Scientist: The target is an AbrB family transcriptional regulator from Lactobacillaceae, and this site mixes acidic side chains with aromatic ones and exposed backbone. How does an antibody cover the greasy parts without leaving the polar groups short of partners? Here are the starting sequences, each numbered sequentially rather than by an antibody scheme.

Target: MKKVEFNEIDTNKFDVYVDEDRYGTLEFDKEQNCWVLWPDSIDDGISYFDDLQETKETITDELND

Starting Fv: VH: EVKLDETGGGLVQPGRPMKLSCVASGFILRRHHFNWVRQSPEKGLEWVAQIGNKYMNYETYYSDSVKGRFTISRDDSKSSVYLQMNNLRVEDMGIYYCTGGAFVFGYWGQGTSVTVSS VL: DVVMTQTPLSLPVSLGDQASISCRSSQSLVDSSGYTYLRWYLQKPGQSPKVLIYKVSNRASGVPDRFSGSGSGTDFTLKISRVEAEDLGVYFCSQSSHGLPTFGGGTKLEIK

Co-folded model of the target and the binder:
């Protein structure tokens, strides 16, 4: 079970860690009205929900799949 | 390489329908929101419609100028986005671009031309 | 709707010159998150727009560092430190901080 942590670094912006390793950032995009995960490993983002908690849970589930 | 390819444009008489298609490659379509933006000499660049991704339950939004006449849709299994345009008007003519990506308006297709003339 | 006004409409330059393009919004683009969703695009002749700058000052992937964006509130500037032939075309700004997304009317960068 991977430990996924979301550390707030600014309004609507989090650093994301997986097992204490930096994974990327999670930022709210008002243009799309949703949270966008930006993994450090790819040159693209993943759009999720407008709800922060649902987004965190879904990211955690996907990273443990 | 990310690529968006629009098709379906052409000449149409006022009041008639037309359907535009956009095929996405180089990324997974369900990850992105998509927009149609049109360009004309008179009005420049205008946002037309948006469709959300799976996580946003494919919600749609329209500019006031097209609301009730245009329908944006998508089929993630075909990596495609569509714009059904009904009751076309002369003011709808222009080049229609499909846009998507990690930012709104991040990637643009080459555009497809829509001419509305009697 | 937020009106985006670009100046100049046409900017003739010699290669190697510095170029500066202005974009002004009819209302402040600062939102409650502290971000300003202002973008710059280049449309080369016969091509579609391509993003250069997002959130005022961040270069998109692959954009040379001779491009820089700045500004706040209602006044925004795109600068090109040394114009190259590949930089010629029409530059647009856009906002999506308030209401419907809206675009500036464009600035044509062309050789003298």
């Amino acid at each position: 079970m991977k430990k996924v942590e979301f550390n707030e670094i600014d309004t609507n912006k989090f650093d994301v860690y997986v097992d204490e390793d930096r994974y990327g950032t999670l930022e709210f995009d008002k243009e799309q009205n949703c949270w966008v995960l930006w993994p450090d490993s790819i040159d693209d983002g993943i759009s999720y929900f407008d709800d922060l908690q649902e987004t965190k849970e879904t990211i955690t589930d996907e990273l443990n799949d | 390489e990310v690529k968006l390819d629009e098709t379906g444009g052409g000449l149409v008489q006022p009041g008639r329908p037309m359907k535009l298609s956009c095929v996405a490659s180089g990324f997974i379509l369900r990850r992105h929101h998509f927009n149609w933006v049109r360009q004309s000499p008179e009005k420049g660049l205008e946002w037309v419609a948006q469709i959300g991704n799976k996580y946003m339950n494919y919600e749609t939004y329209y500019s006031d100028s097209v609301k009730g006449r245009f329908t944006i849709s998508r089929d993630d299994s075909k990596s495609s986005v569509y714009l059904q345009m009904n009751n076309l008007r002369v003011e709808d003519m222009g080049i229609y671009y499909c846009t998507g990506g990690a930012f709104v308006f991040g990637y643009w297709g080459q555009g497809t031309s829509v001419t509305v003339s009697s | 709707d937020v009106v985006m006004t670009q100046t100049p409409l046409s900017l003739p330059v010699s290669l190697g010159d510095q170029a500066s393009i202005s974009c002004r919004s009819s209302q402040s683009l600062v939102d409650s998150s502290g971000y300003t969703y202002l973008r710059w695009y280049l449309q080369k002749p016969g091509q579609s727009p391509k993003v250069l700058i997002y959130k005022v000052s961040n270069r998109a992937s692959g954009v040379p560092d001779r491009f820089s964006g700045s500004g706040s509130g209602t006044d925004f500037t795109l600068k090109i430190s040394r114009v190259e032939a590949e930089d010629l075309g029409v530059y647009f700004c856009s906002q999506s901080s308030h209401g419907l997304p809206t675009f500036g009317g464009g600035t044509k960068l062309e050789i003298k």

Colleague: We can take it change by change. All structures and outcomes here are computed, not measured in an assay.

Scientist: The first trial is light S to D at position 33, in CDR-L1, where serine grazes target K30. Could that weaken the interaction?

Colleague: Unlikely; it is predicted to strengthen it. The aspartate rests against target K30, and their opposite charges probably help. This becomes the parent, the design that further changes build on.

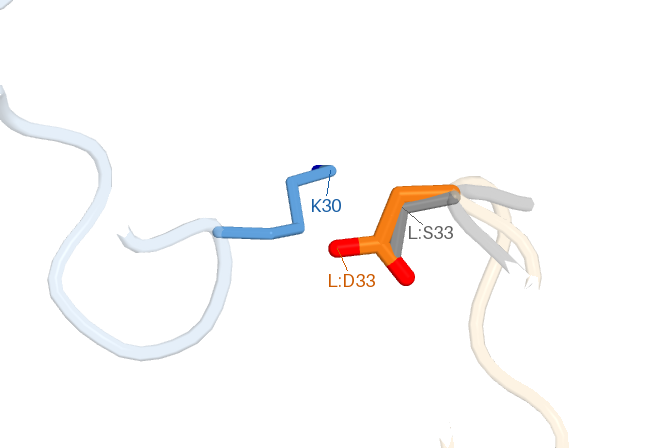
Light S to D at position 33 beside target K30, with the old binder laid onto the new pose, the old side chain gray, the new orange and the target blue. The close-ups each come from a single predicted structure, whose polar contacts are dashed; the discussion ignores those that don't recur across predictions.

Scientist: In CDR-H3, heavy V104 lies against target E31. Does binding survive V to T at position 104 intact?

Colleague: No, predicted binding weakens, and the parent stays. The complex has no reliable arrangement. Threonine is about the size of valine, so its polarity may be the cost in these surroundings.

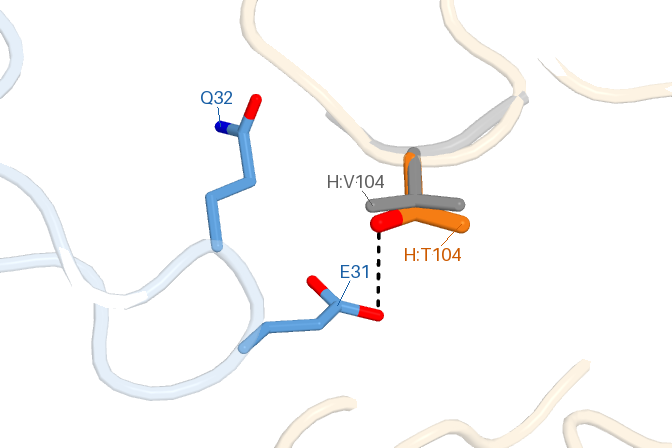
Heavy V to T at position 104, with target E31 and Q32.

Scientist: Take heavy N to M at position 53, heavy Y to D at position 107 and light Y to F at position 37. The asparagine hydrogen-bonds to the backbone of target S47, the heavy tyrosine brushes target D43 and D44, and the light one meets target K30 and E31. What would you expect?

Colleague: Expect weaker binding, likely, so none is kept. The antibody's placement is uncertain, and this trial cannot divide the blame.

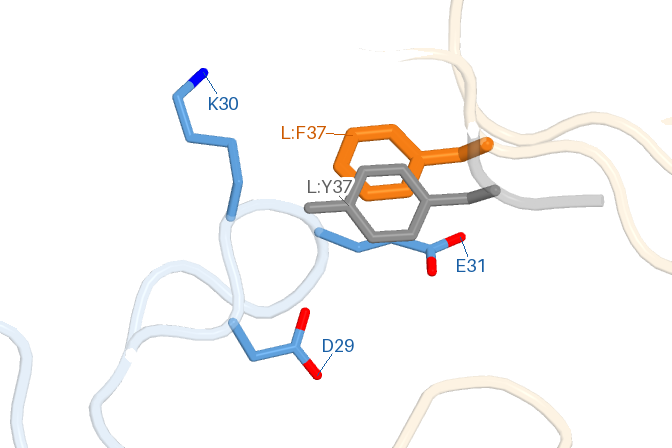
Light Y to F at position 37, with target D29, K30 and E31.

Scientist: Heavy R30, in CDR-H1, has no lasting target contact. Would R to Y at position 30 bind better or worse than the parent?

Colleague: Worse, by prediction, so arginine stays. No dependable structure emerges, and the contacts don't explain the loss.

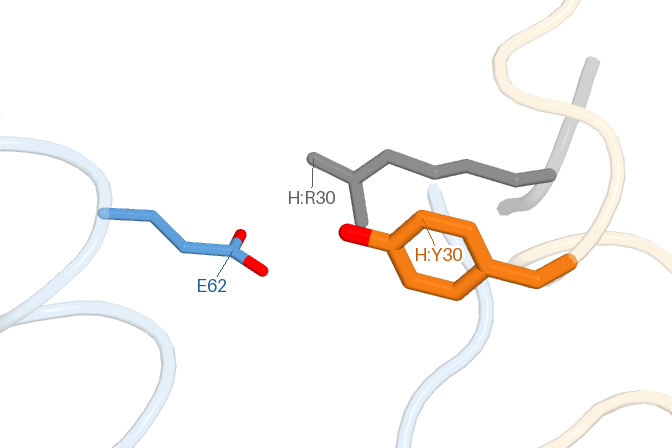
Heavy R to Y at position 30, with target E62.

Scientist: Could heavy N to M at position 53 alone weaken the interaction? That is the CDR-H2 asparagine bonded to the backbone of target S47.

Colleague: Yes, it is predicted to weaken it greatly, and is dropped. The binding geometry is unresolved, but methionine is longer and lacks the amide, so it probably forfeits that hydrogen bond.

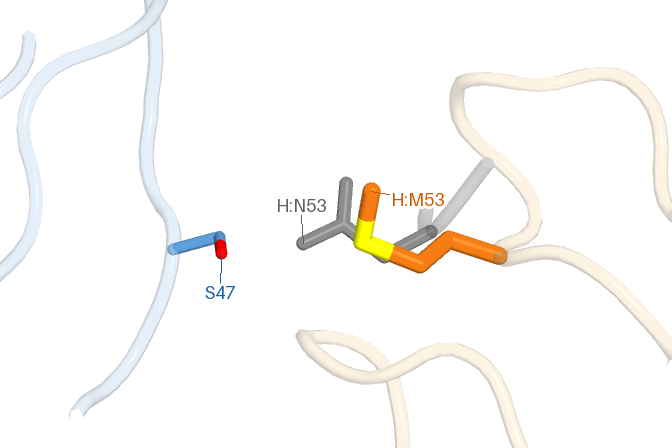
Heavy N to M at position 53, with target S47.

Scientist: Heavy R31, in CDR-H1, leans on target I46, bonds backbone to backbone with target S47 and forms a salt bridge with target E62. Does binding survive R to V at position 31 intact?

Colleague: Yes, and predicted binding improves, making this the parent. Valine keeps only the contact with target I46, and light Y37 slips off target K30. A compact hydrophobic group may suit the isoleucine well enough to outweigh an exposed salt bridge.

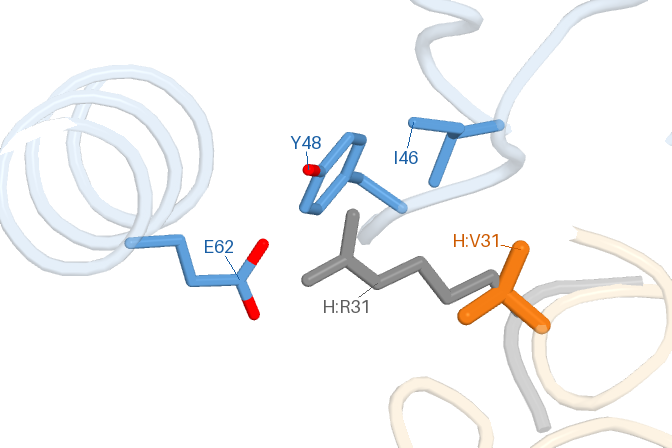
Heavy R to V at position 31, with target I46, Y48 and E62.

Scientist: Next come heavy F to L at position 27, heavy F to Y at position 103 and light S to D at position 61. Heavy F27 has no stable target partner, heavy F103 sits against target W38, and light S61 skims target D43. What would you expect?

Colleague: Probably weaker binding in the model, so the parent stands. Heavy L27 grazes target D44, heavy Y103 still meets target W38, and light D61 loses touch with target D43, perhaps through charge repulsion. Light D31 and Y37 gain contact with target K30, but heavy A102 loses its backbone hydrogen bond to target D44. No single cause is isolated.

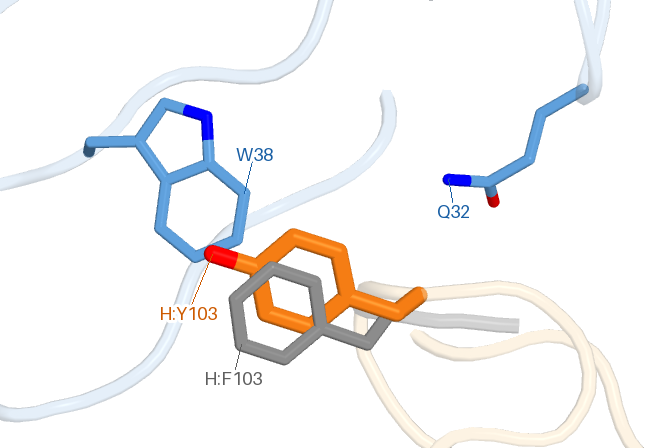
Heavy F to Y at position 103, with target Q32 and W38.

Scientist: Consider heavy Y to L at position 55, heavy Y to E at position 107 and light D to R at position 31. Heavy Y55 nestles against target Y48, F49 and T58 and hydrogen-bonds to target E62. Heavy Y107 brushes target D43 and D44, while light D31 has no consistent contact in this parent. Better or worse?

Colleague: Far worse in predicted binding, with no trustworthy placement, so all are discarded. Losing the ring at heavy 55 and adding an acid near the target's aspartates are both plausible causes.

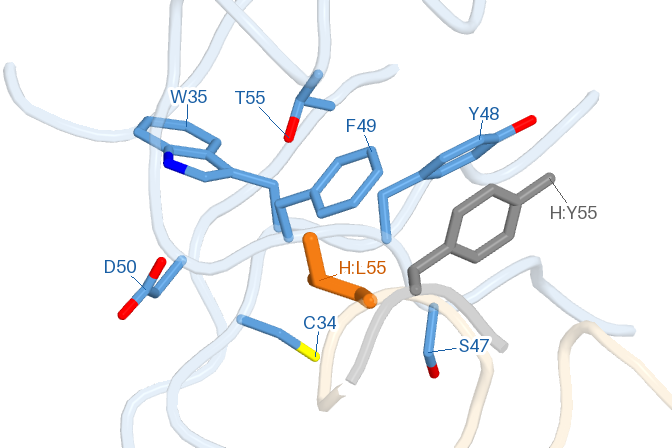
Heavy Y to L at position 55, with the variant laid onto the earlier design's pose and target residues including S47, Y48 and F49.

Scientist: Could heavy N to R at position 53 weaken the interaction, replacing the side chain that bonds to the backbone of target S47?

Colleague: Yes, the prediction is much weaker binding, and asparagine stays. There is no clear bound structure. Arginine can donate hydrogen bonds, but is probably too long to make this one.

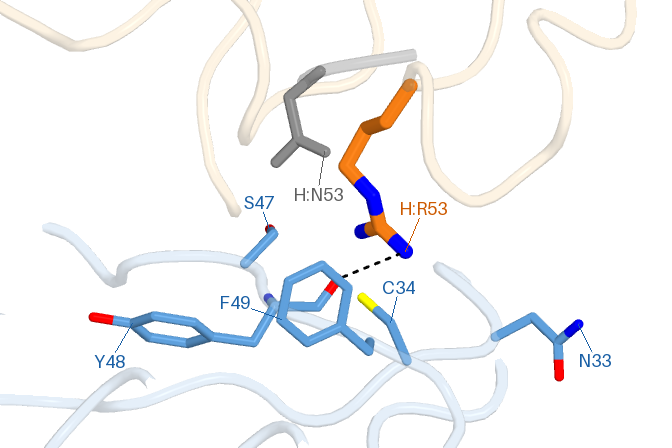
Heavy N to R at position 53, with target N33, C34, S47, Y48 and F49.

Scientist: Now combine heavy N to D at position 53, light D to Y at position 33 and light Y to F at position 37. The old residues contact the target's S47 backbone, K30 and E31, respectively. Does binding survive intact?

Colleague: No, it weakens sharply in the prediction, and the parent is unchanged. The new contacts are uncertain. Aspartate has asparagine's shape without its hydrogen-bond donor, though the lost charge or hydroxyl in the light chain could also matter.

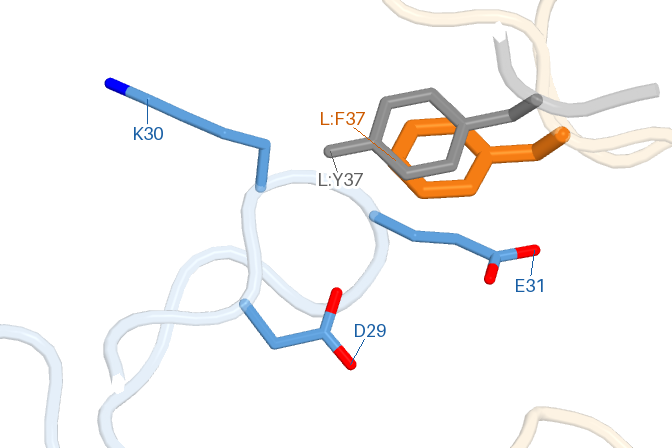
Light Y to F at position 37, with target D29, K30 and E31.

Scientist: Heavy H33, in CDR-H1, rests on target Q32. What would you expect from H to F at position 33?

Colleague: Expect stronger binding, probably. Phenylalanine touches target C34 and S47 as well as Q32, and light Y37 regains target K30. The larger, nonpolar ring seems to fill this spot more fully. It joins the parent.

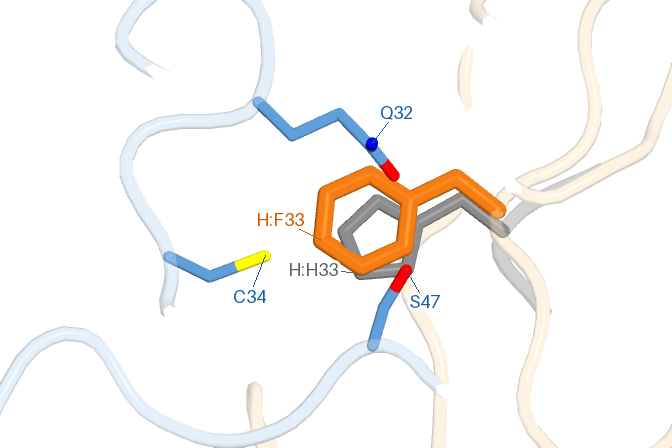
Heavy H to F at position 33, with target Q32, C34 and S47.

Scientist: Take heavy V to Q at position 31, light D to E at position 33 and light R to N at position 39. The valine meets target I46 and now bonds backbone to backbone with target S47. The aspartate touches target K30, and the arginine forms a salt bridge with target E31. Better or worse than the parent?

Colleague: Far worse, as modelled, so none carries forward. The complex is poorly defined. Asparagine cannot replace the salt bridge and glutamine is less hydrophobic than valine, but their effects cannot be separated here.

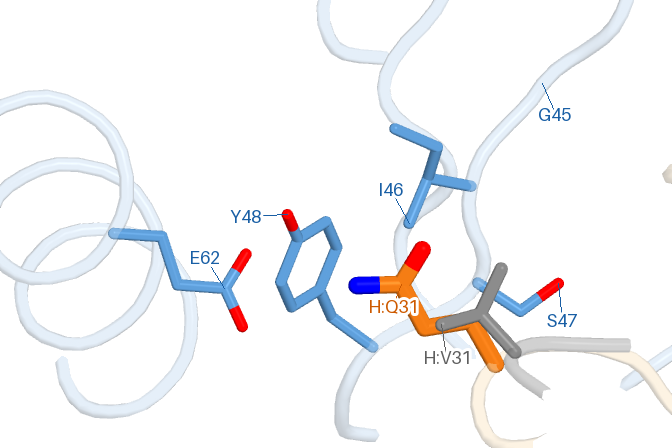
Heavy V to Q at position 31, with target G45, I46, S47, Y48 and E62.

Scientist: Heavy Y55, in CDR-H2, currently lies against target Y48 and F49 and hydrogen-bonds to target E62. Could Y to V at position 55 weaken the interaction?

Colleague: Yes, it is expected to weaken it severely, so tyrosine stays. No reliable structure results, but valine has no hydroxyl and is presumably too short to span the aromatic patch.

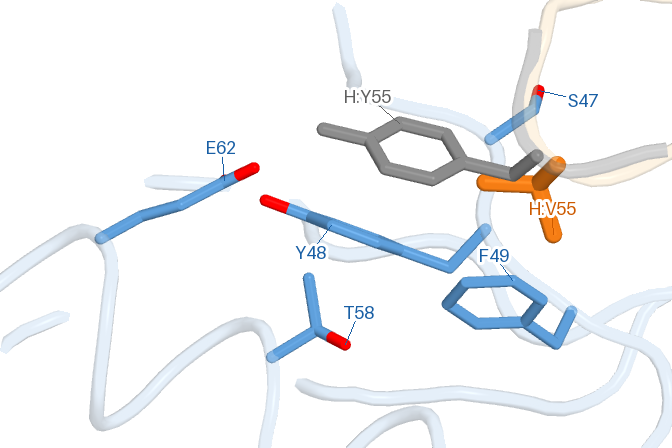
Heavy Y to V at position 55, with the variant laid onto the earlier design's pose, beside target S47, Y48, F49, T58 and E62.

Scientist: Does binding survive heavy F to L at position 103, heavy V to T at position 104 and light D to E at position 33 together? The phenylalanine contacts target W38, the valine target E31 and Q32, and the aspartate target K30.

Colleague: Yes, and computed binding improves, so all three enter the parent. Heavy L103 only grazes target W38, heavy T104 skims target D29, E31 and Q32, and light E33 hydrogen-bonds to target N12. Light D31 gains a salt bridge with target K30, while light Y35 and Y37 bond to the backbones of target T11 and K30, respectively. The light chain may be settling in more closely. The threonine was unfavorable alone in an earlier parent, so it either depends on context or is carried by the others.

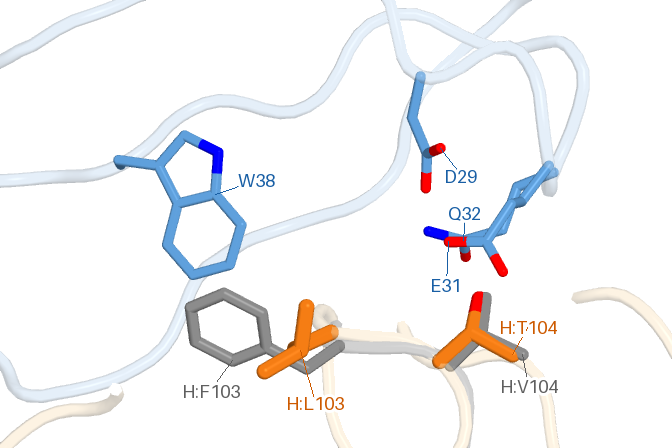
Heavy V to T at position 104 and F to L at position 103, with target D29, E31, Q32 and W38.

Scientist: With heavy L103 just brushing target W38, what would you expect from L to F at position 103?

Colleague: Expect much weaker binding; leucine stays. The ring presses on target W38 again, but heavy M56 loses target C34, heavy A102 its backbone bond to target D44, and heavy Y107 its bond to the backbone of target D43. This isolates leucine's value in this parent: the bulkier ring probably keeps its neighbors from seating.

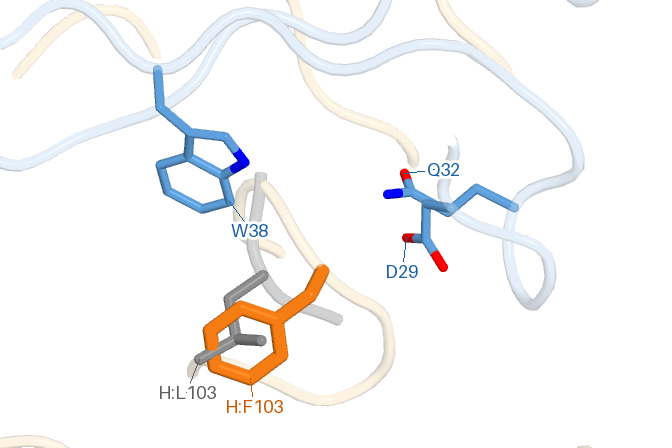
Heavy L to F at position 103, with target D29, Q32 and W38.

Scientist: What about heavy I to T at position 28, K to E at position 54 and N to G at position 57? None of the old residues holds a target contact. Better or worse?

Colleague: Neither; predicted binding is about the same, and the parent is retained. The replacements don't engage the target either, though light S61 gains contact with target D43. These positions probably lie outside the working interface.

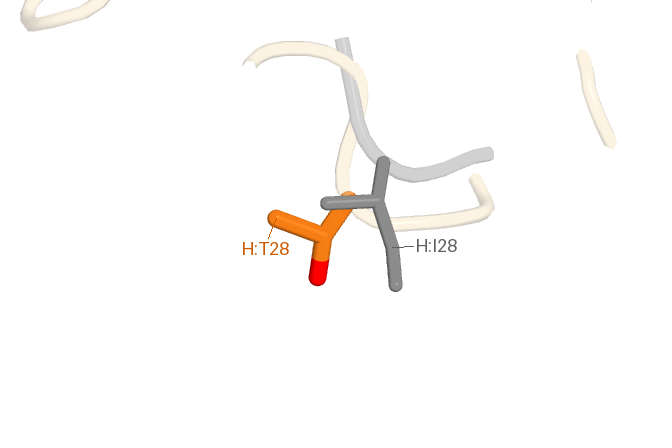
Heavy I to T at position 28, with no target residue near enough to draw.

Scientist: Which design is best overall?

Colleague: The parent from the fourteenth trial, predicted to bind far better than the start. It carries heavy V31, F33, L103 and T104, plus light E33.

Final Fv: VH: EVKLDETGGGLVQPGRPMKLSCVASGFILRVHFFNWVRQSPEKGLEWVAQIGNKYMNYETYYSDSVKGRFTISRDDSKSSVYLQMNNLRVEDMGIYYCTGGALTFGYWGQGTSVTVSS VL: DVVMTQTPLSLPVSLGDQASISCRSSQSLVDSEGYTYLRWYLQKPGQSPKVLIYKVSNRASGVPDRFSGSGSGTDFTLKISRVEAEDLGVYFCSQSSHGLPTFGGGTKLEIK

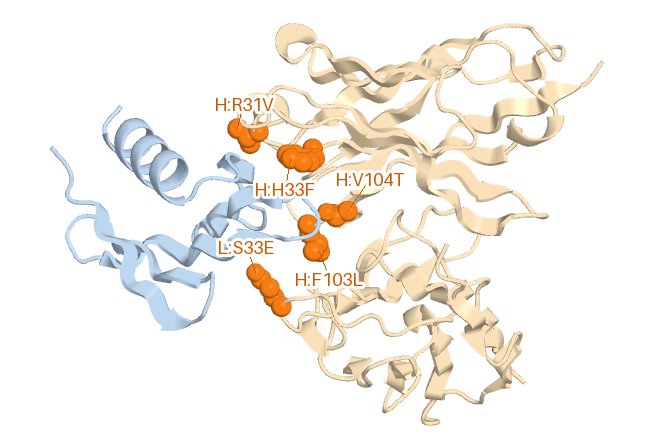
The whole final complex, with the target pale blue, the binder pale orange and side chains that differ from the start as orange spheres.

Scientist: So what does this target want from a binder?

Colleague: The predictions favor fitted hydrophobic groups along the target's strands: compact valine at heavy 31 against target I46, phenylalanine at heavy 33 by target C34, and, in the final setting, leucine rather than phenylalanine at heavy 103 beside target W38. They also favor asparagine at heavy 53 for the backbone of target S47, and tyrosine at heavy 55 for target Y48, F49 and E62.

The light chain supplies polar partners, though these are less well isolated: R39 for target E31, D31 for target K30, E33 for target N12, and Y35 and Y37 for the target's backbone. The modelled results argue against long side chains at heavy 53, small aliphatic ones at heavy 55, and enlarging one contact at the expense of the hydrogen bonds around it.